# A nanobody against a Mesorhizobium serralysin-type domain

The surface this nanobody covers spans helix, strand and loop, and mixes aromatic rings with charged and polar side chains. It belongs to a peptidase M10 serralysin C-terminal domain-containing protein from Mesorhizobium, possibly shown here as a single domain. All structures and outcomes below are computed, and no affinity has been measured.

Target: MIYGGKGDDRLFGGKGSDEFVFEAQTGNDKVMDFEAGQDTLSISGVMINGTEATVKVLAGRAYQSGKDTVVDLEPGNSITLAKVSFDDFHTHPEHYFSV

Starting nanobody: QVQLQESGGGLVQPGGSLRLSCAASGRTDSGGASGWFRQAPGKGREFVASISWALGLTDYTDSVKGRFTISRDNAKNTMYLQMNNLKPEDTATYYCARSRYPLPQRDPEDYDHWGQGTQVTVSS

Here is the predicted structure of the unmutated complex.
């Protein structure tokens, strides 16, 4: 498990299947080496527009930024997946998140 | 900044049709989604329909499915709402809005830019 913690962080999972864990007020974090199909994002305690975030809600708050996909969380908080295209992400968002 | 201008509202009899337009000016990117919301007097702002600019994906509230069609023209930066078989309960001020998110959004808090509104009145 790799925790984002508070503050703006750059996270590396390395080899193998990694779980990147993010909680409320995680700041603006960037996962530098996310491997779709091997790694997952775990989102806990995050509220979007007053409700607890689900995979569908989080996927709806994603967009392409350069070569990366950004997922907006609470105001001032986000997760950036380096070199993950939005087209790949939005087609199968369940492949990126654990509940 | 993006400016949104609605047009095409008016007075129409039940069963009639109107076509709303939402023209965008200023700086726009090729992504995002746009939507129509409506507000009747004394009520909150209700989601009507939304469309993705790049993907063409659409979403409609249940009460307008089969009667309303949302579309967009990327070259003109203009979104449309074709409203057919209008009913008195469709009477409202209609607002267009634009979101940074490419997928259609139902929540007005996910829209960053709003137009001034155009009145639609369906009266016998």
């Amino acid at each position: 498990m790799i925790y984002g913690g508070k503050g703006d962080d750059r996270l590396f999972g390395g080899k193998g299947s990694d779980e990147f864990v993010f909680e409320a007020q995680t700041g603006n974090d960037k996962v530098m080496d996310f491997e779709a199909g091997q790694d997952t994002l775990s989102i806990s305690g995050v509220m979007i527009n007053g409700t607890e975030a689900t995979v569908k809600v989080l996927a709806g708050r994603a967009y392409q930024s350069g070569k990366d996909t950004v997922v907006d969380l609470e105001p001032g908080n986000s997760i950036t997946l380096a070199k993950v295209s939005f087209d790949d992400f939005h087609t199968h968002p369940e492949h990126y998140f654990s509940v | 900044q993006v400016q949104l201008q609605e047009s095409g509202g008016g007075l129409v009899q039940p069963g009639g049709s109107l076509r709303l337009s939402c023209a965008a000016s200023g700086r726009t990117d090729s992504g995002g989604a746009s939507g129509w919301f409506r507000q009747a007097p004394g009520k909150g702002r209700e989601f009507v329909a939304s469309i993705s600019w790049a993907l063409g994906l659409t979403d409609y509230t249940d009460s307008v499915k089969g009667r309303f069609t949302i579309s967009r023209d990327n070259a003109k930066n203009t979104m449309y709402l074709q409203m057919n078989n209008l009913k008195p309960e469709d009477t409202a001020t209609y607002y267009c809005a634009r979101s940074r998110y490419p997928l259609p959004q139902r929540d007005p808090e996910d829209y960053d830019h709003w137009g001034q509104g155009t009145q639609v009145t369906v009266s016998s």

Residues are numbered sequentially along each chain, without an antibody numbering scheme. Swaps are always in the binder, and target residues are labelled as such. Each variant is built on, and compared with, the current lead, initially the starting nanobody.

## CDR3 and the target's aromatic patch

R100->W + P102->N + D110->E is expected to hurt badly. In the lead, R100 lies against target Y63 and forms a salt bridge with target D72, P102 touches target Y63 and F86, and D110 pairs with target R61 while hydrogen bonding to target N49. The variant cannot be placed reliably, perhaps because it loses a positive charge and a rigid proline together.

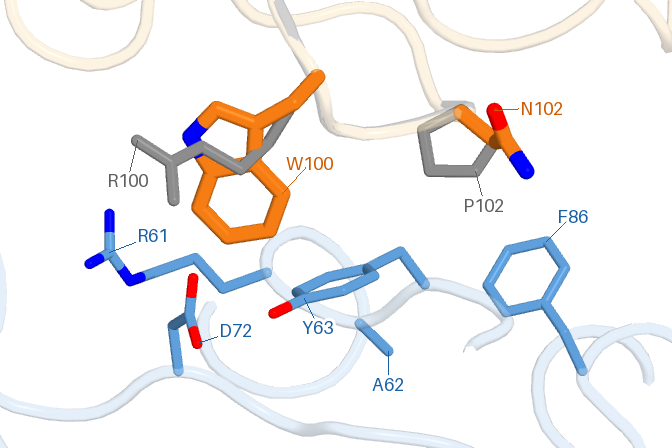
P102->N and R100->W laid onto the earlier pose near target Y63, D72 and F86, with old side chains gray, new ones orange and target residues blue. Here and below, any dashes link polar atoms that lie close in one sampled model; the text goes by what most predictions agree on, which may be fewer bonds.

L55->F + P102->F + D110->E gives a far poorer predicted binder, with no dependable pose. L55, in CDR2, only grazes target F86 and H90 in the lead. Phenylalanine at 102 may be too bulky for the space that proline fills beside the target's rings.

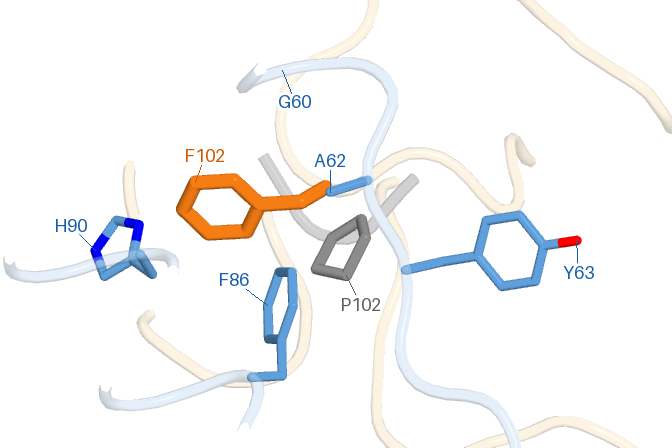
P102->F beside target Y63, F86 and H90.

P102->F + E109->D + D110->E is also expected to hurt severely. E109 merely brushes target N49, so suspicion for the unresolved pose falls on the two swaps shared with the previous variant.

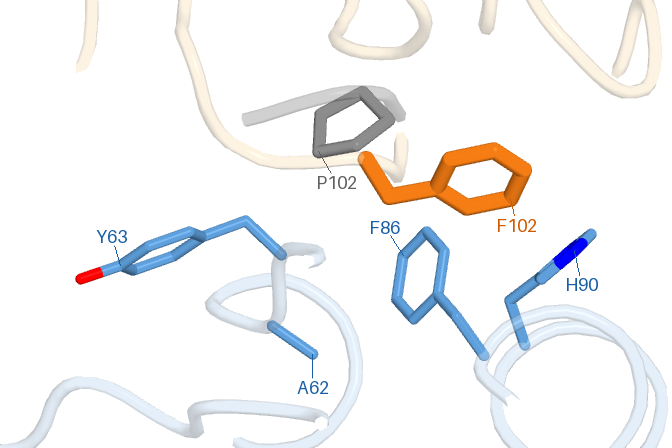
P102->F with target A62, Y63, F86 and H90.

## Around target N49 and D72

L57->E + E109->L leaves predicted binding about the same. Binder position 57 has no consistent partner before or after. L109 settles against target N49 more fully than glutamate does, but the added contact brings no evident gain, and the lead stands.

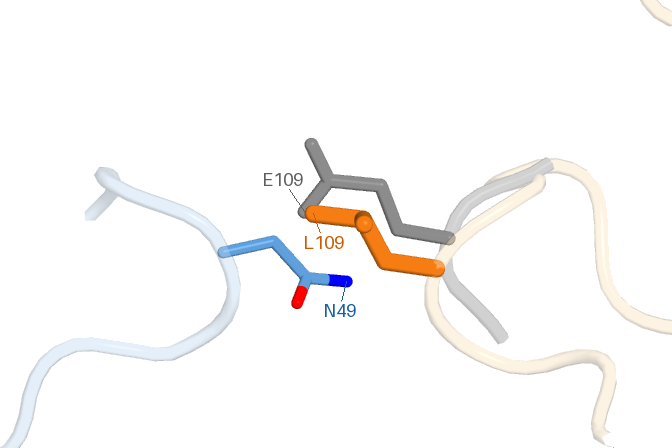
E109->L next to target N49.

R100->K + E109->L is a better predicted binder and becomes the current lead. L109 again rests on target N49, while K100 keeps arginine's contact with target Y63 and its salt bridge to target D72. Since L109 brings no gain in the previous pairing, lysine is the likelier contributor, although the contacts do not explain its advantage.

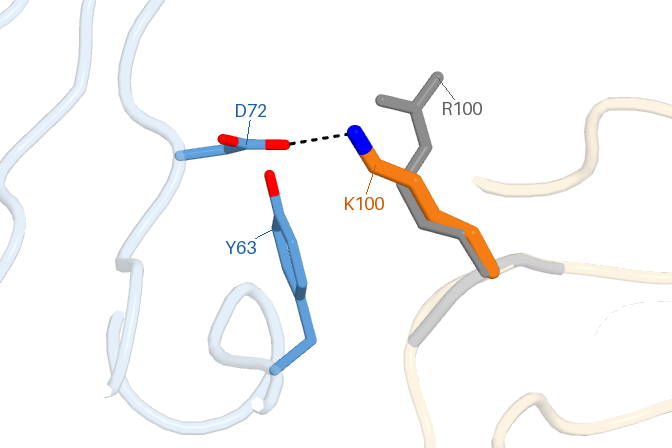
R100->K beside target Y63 and D72.

## The center of CDR3 and its flanks

Y101->Q + Q105->L + D107->Y is expected to hurt greatly. In the lead, Y101 nestles among target R61, Y63 and D72 and hydrogen bonds to the aspartate. Q105 bonds to the backbone of target G60, and D107 to target N49. All three interactions are disturbed at once, and no credible arrangement emerges.

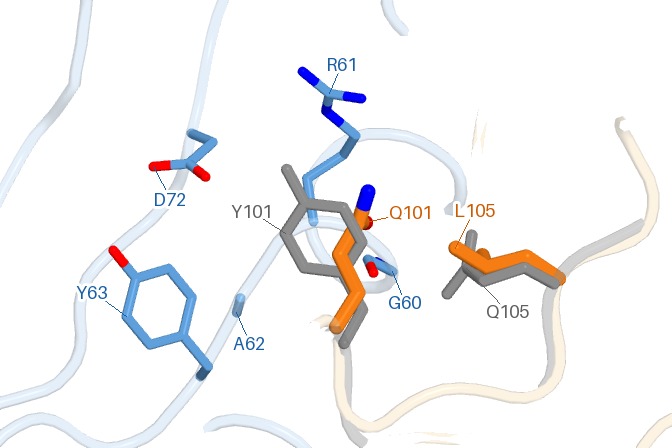
Y101->Q and Q105->L laid onto the earlier pose near target G60, R61, Y63 and D72.

With L55->I + K100->Y, the nanobody is a much poorer predicted binder, and its position is uncertain. L55 contacts target H90 in this lead, and isoleucine is a modest change. Tyrosine at 100 cannot form a salt bridge with target D72, which is plausibly the larger loss.

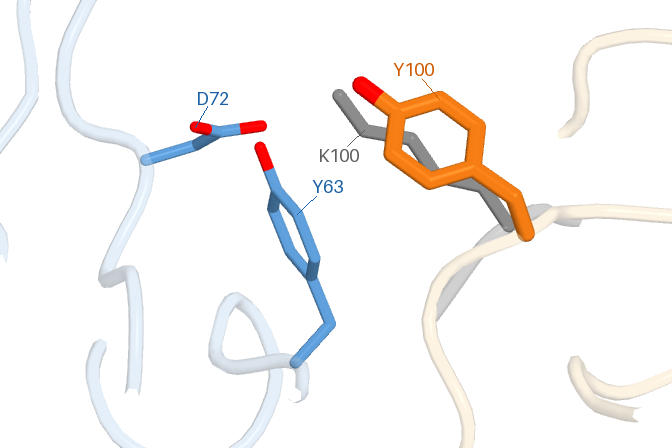
K100->Y laid onto the earlier pose beside target Y63 and D72.

Y101->W + Q105->Y + D107->S is expected to do serious harm. Tryptophan keeps an aromatic surface at 101 but is larger and lacks the hydroxyl. The partners of target G60 and N49 change too, so the failure to dock convincingly has no single clear cause.

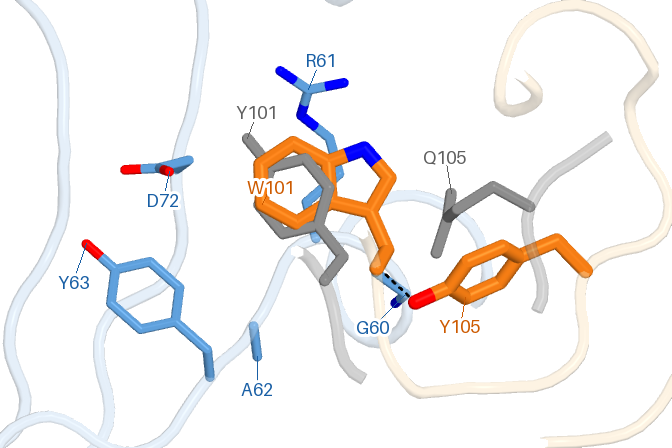
Y101->W and Q105->Y near target G60, R61, Y63 and D72.

Y101->D + D107->T + L109->I makes a far poorer predicted binder, without a trustworthy pose. Aspartate removes the ring and would put a negative charge near target D72. The other swaps bring branching close to the backbone at two positions facing target N49.

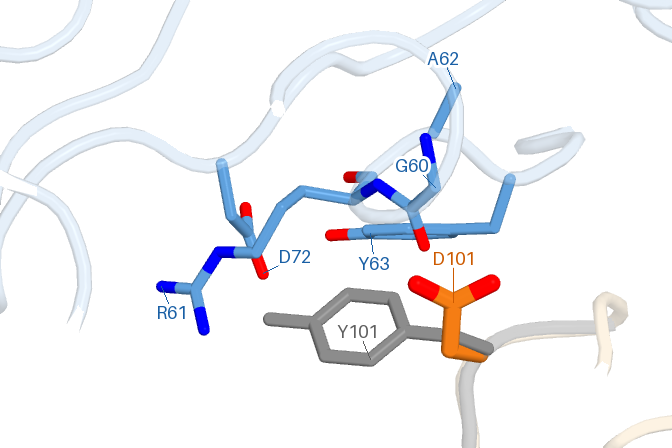
Y101->D laid onto the earlier pose among target R61, Y63 and D72.

L55->I + L103->P + D107->Y is expected to hurt heavily, and the modelled complex is unreliable. L103 leans on target F86 in the lead. A proline there, between P102 and P104, could distort the loop, while tyrosine at 107 replaces a small partner of target N49 with a bulky one.

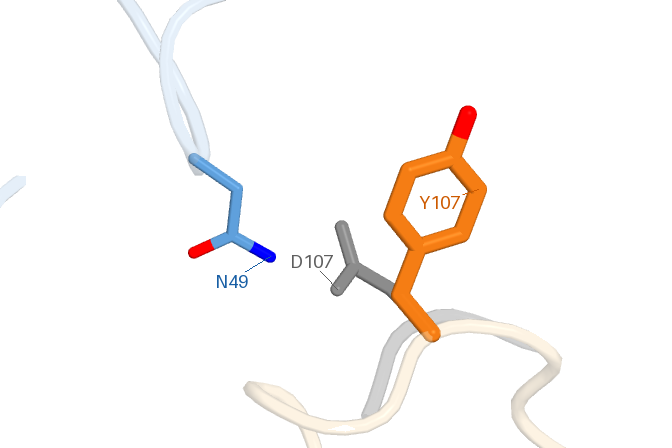
D107->Y laid onto the earlier pose beside target N49.

L55->I + Y101->F yields a poorer predicted binder. The pose survives, with I55 still against target H90, which suggests that isoleucine alone does not explain the earlier collapses. F101 touches target R61 and D72 but has no hydroxyl to bond with the latter. Both it and K100 lose contact with target Y63, while L103 gains target G60. The hydroxyl may help seat the loop.

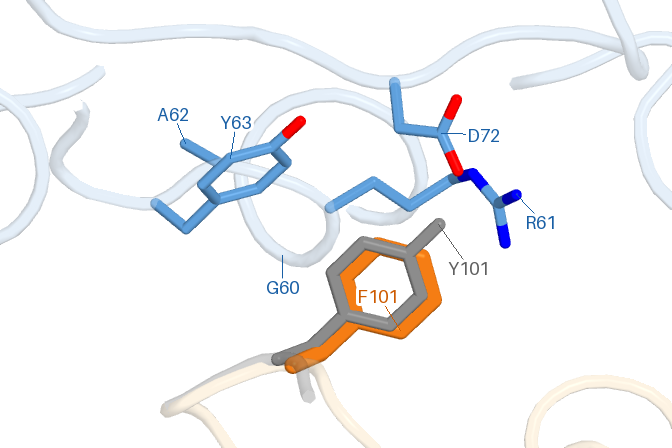
Y101->F among target R61, Y63 and D72.

L55->I + Y101->M is expected to hurt a great deal, and here no pose holds up. This variant differs from the previous one only at 101, so phenylalanine serves better than methionine. A flat ring probably supports the contact with target R61 in a way that a flexible chain cannot.

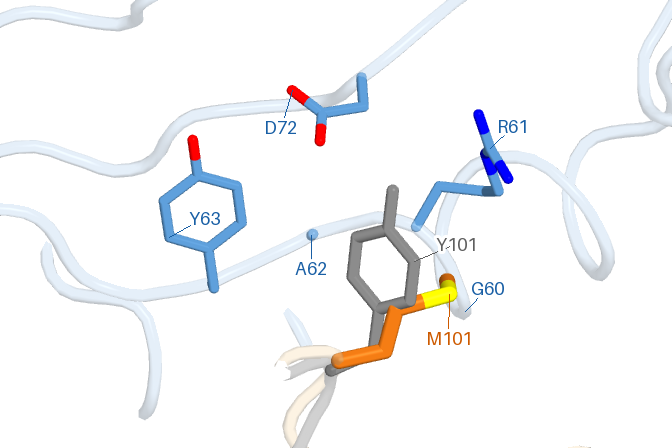
Y101->M laid onto the earlier pose near target R61, Y63 and D72.

L55->G + Y101->H + D110->L is a far poorer predicted binder. Glycine removes the side chain touching target H90, histidine has less reach toward target D72, and leucine cannot reproduce D110's polar bonds to target R61 and N49. Any of these could account for the undefined pose.

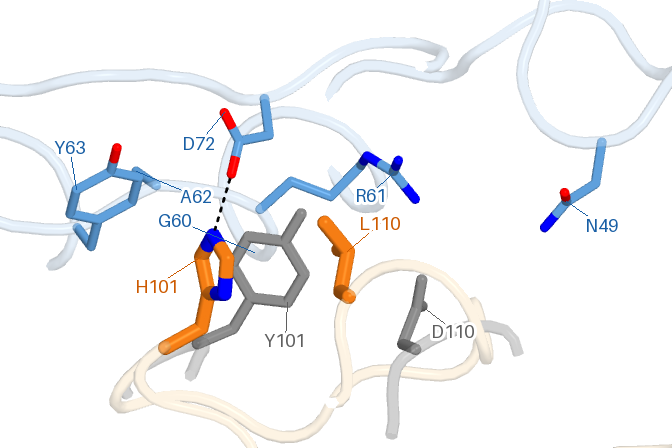
Y101->H and D110->L with target N49, R61, Y63 and D72.

P102->F + Q105->L + D110->E is expected to hurt sharply, again leaving the placement in doubt. Leucine cannot make Q105's hydrogen bond to target G60. Swaps at 102 always come with D110->E in these variants, so losing the proline cannot be separated from lengthening the acid.

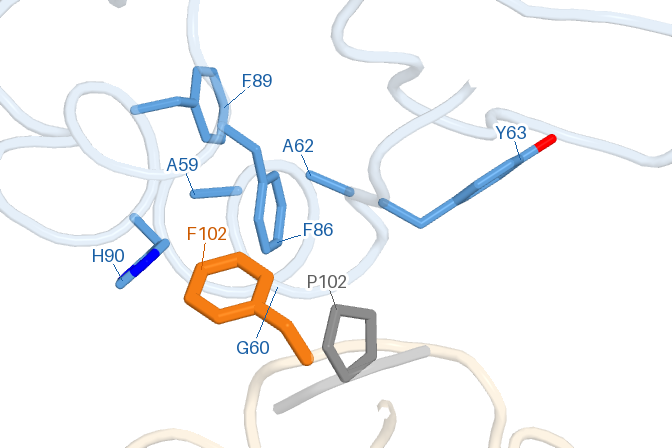
P102->F near target G60, Y63, F86 and H90.

## CDR2, CDR3 and the target's helices

L55->Y + L57->E + L103->N is expected to help and becomes the current lead. Where leucine touches only target H90, Y55 lies against target F86 and H90 and hydrogen bonds to target D87. Binder E57, without a partner when tried earlier, now bonds to target H90.

N103 gives up leucine's firm contact with target F86. Q105 shifts from the backbone of target G60 onto target V57, and D107 loses its hydrogen bond to target N49 while staying in contact. The stronger CDR2 attachment plausibly outweighs these losses, but no swap can be credited alone.

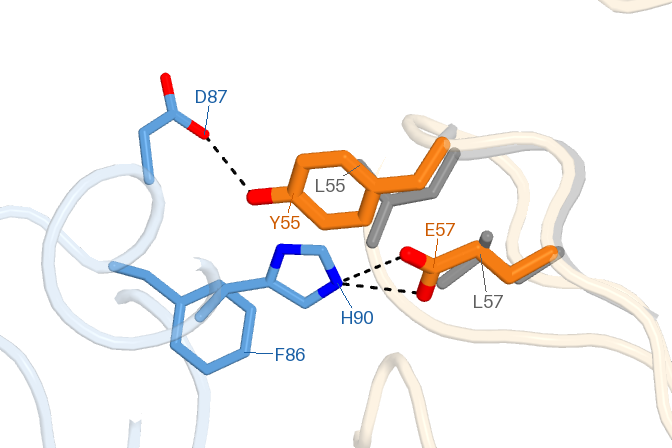
L55->Y and L57->E beside target F86, D87 and H90.

P104->Y + Q105->N + D107->S produces a poorer predicted binder. Y104 presses on target G60, which proline only skims, and hydrogen bonds appear from S107 to target N49 and from N103 to target H90. The shorter N105, however, loses target V57. That loss, or a looser loop without its proline, may cost more than the new contacts provide.

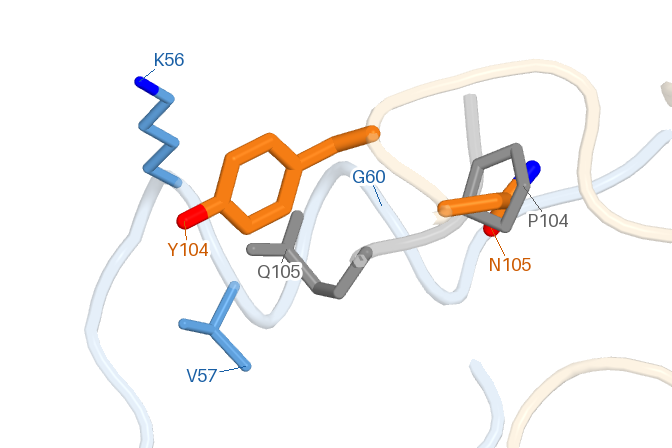
P104->Y and Q105->N near target K56, V57 and G60.

## Around target R61 and F86

Y101->K + D107->K is expected to hurt profoundly, with no convincing fit. In this lead, Y101 touches target G60 as well as R61, Y63 and D72. Lysine might pair with the aspartate, but it lacks the ring and could repel the arginine. The second swap reverses the charge beside target N49.

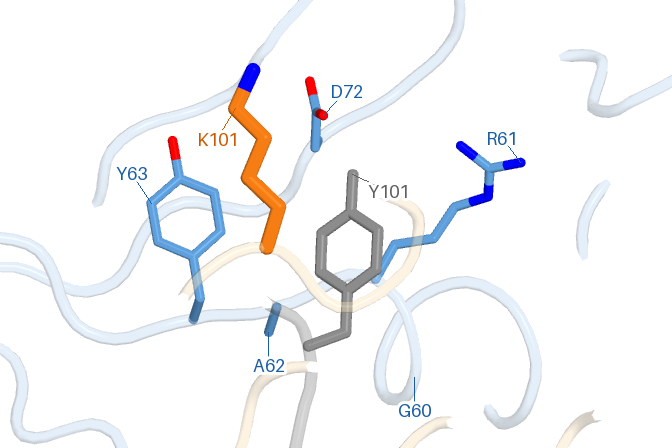
Y101->K among target G60, R61, Y63 and D72.

Y55->L + K100->R + Y101->V is a much poorer predicted binder, and its orientation is unsettled. The first two swaps restore starting residues, giving up the bond to target D87. Both are compatible with the starting pose, so valine is the main suspect, being short and unable to hydrogen bond to target D72.

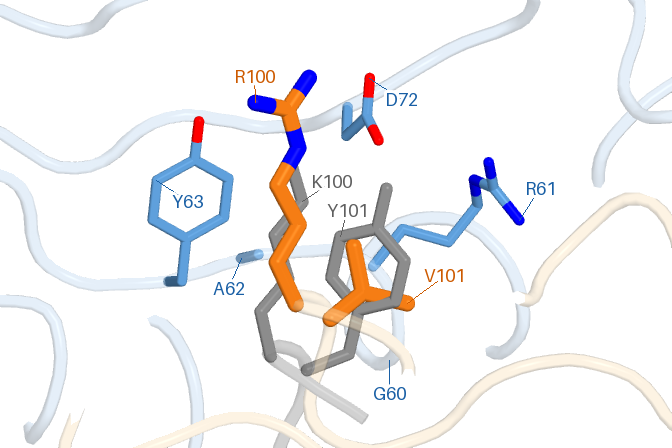
Y101->V and K100->R near target R61, Y63 and D72.

Y55->F + K100->Q + Y101->D is expected to hurt badly, and no reliable complex forms in the model. F55 lacks the hydroxyl for target D87, Q100 lacks the charge for target D72, and D101 lacks the ring. With so much changed, the variant says little about the hydroxyl at 55 alone.

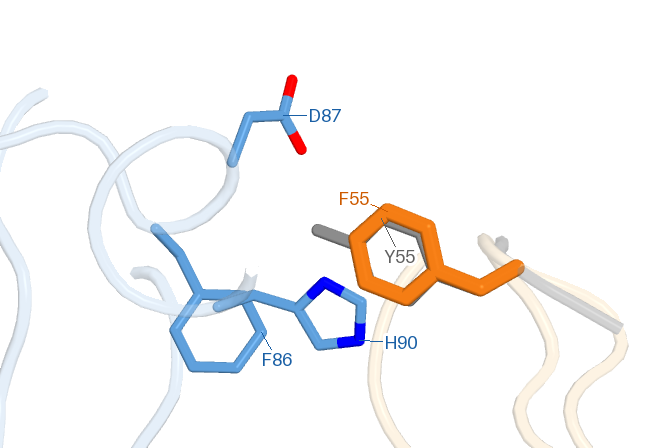
Y55->F laid onto the earlier pose beside target F86, D87 and H90.

## The whole interface

The best design carries L55->Y + L57->E + R100->K + L103->N + E109->L. It is a far better predicted binder than the start, with moderate confidence in the modelled interface.

Final nanobody: QVQLQESGGGLVQPGGSLRLSCAASGRTDSGGASGWFRQAPGKGREFVASISWAYGETDYTDSVKGRFTISRDNAKNTMYLQMNNLKPEDTATYYCARSKYPNPQRDPLDYDHWGQGTQVTVSS

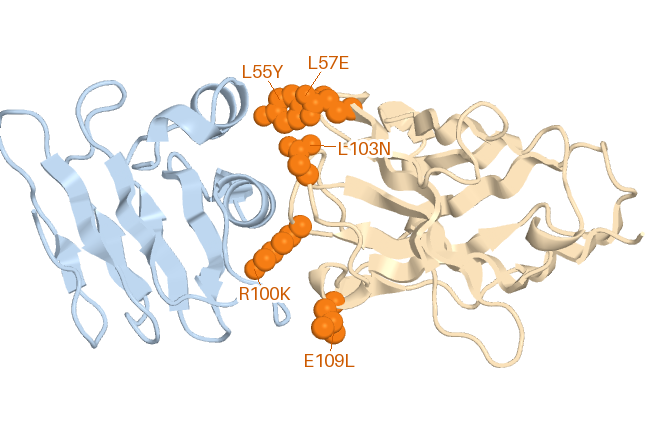
The final complex, with the target pale blue, the binder pale orange and side chains that differ from the start as orange spheres.

The predictions favor a CDR3 built around Y101, whose ring meets target G60, R61 and Y63 and whose hydroxyl reaches target D72. Beside it, they favor a positive side chain at 100, probably lysine, for target D72, and a compact proline at 102 against target Y63 and F86. D110 supplies the acid for target R61 and bonds to target N49, which D107 and L109 also touch, while Q105 reaches target V57.

In CDR2, the favored combination is tyrosine at 55, meeting target F86, D87 and H90, and glutamate at 57, bonding to target H90, accompanied by asparagine at 103 in CDR3.

The predictions argue against replacing Y101, removing the charge at 100, or changing P102 and D110 together, although these warnings all come from combined swaps. Extra contacts do not guarantee better predicted binding, and the changes that help here leave the ring, proline and charge pairs of CDR3 in place.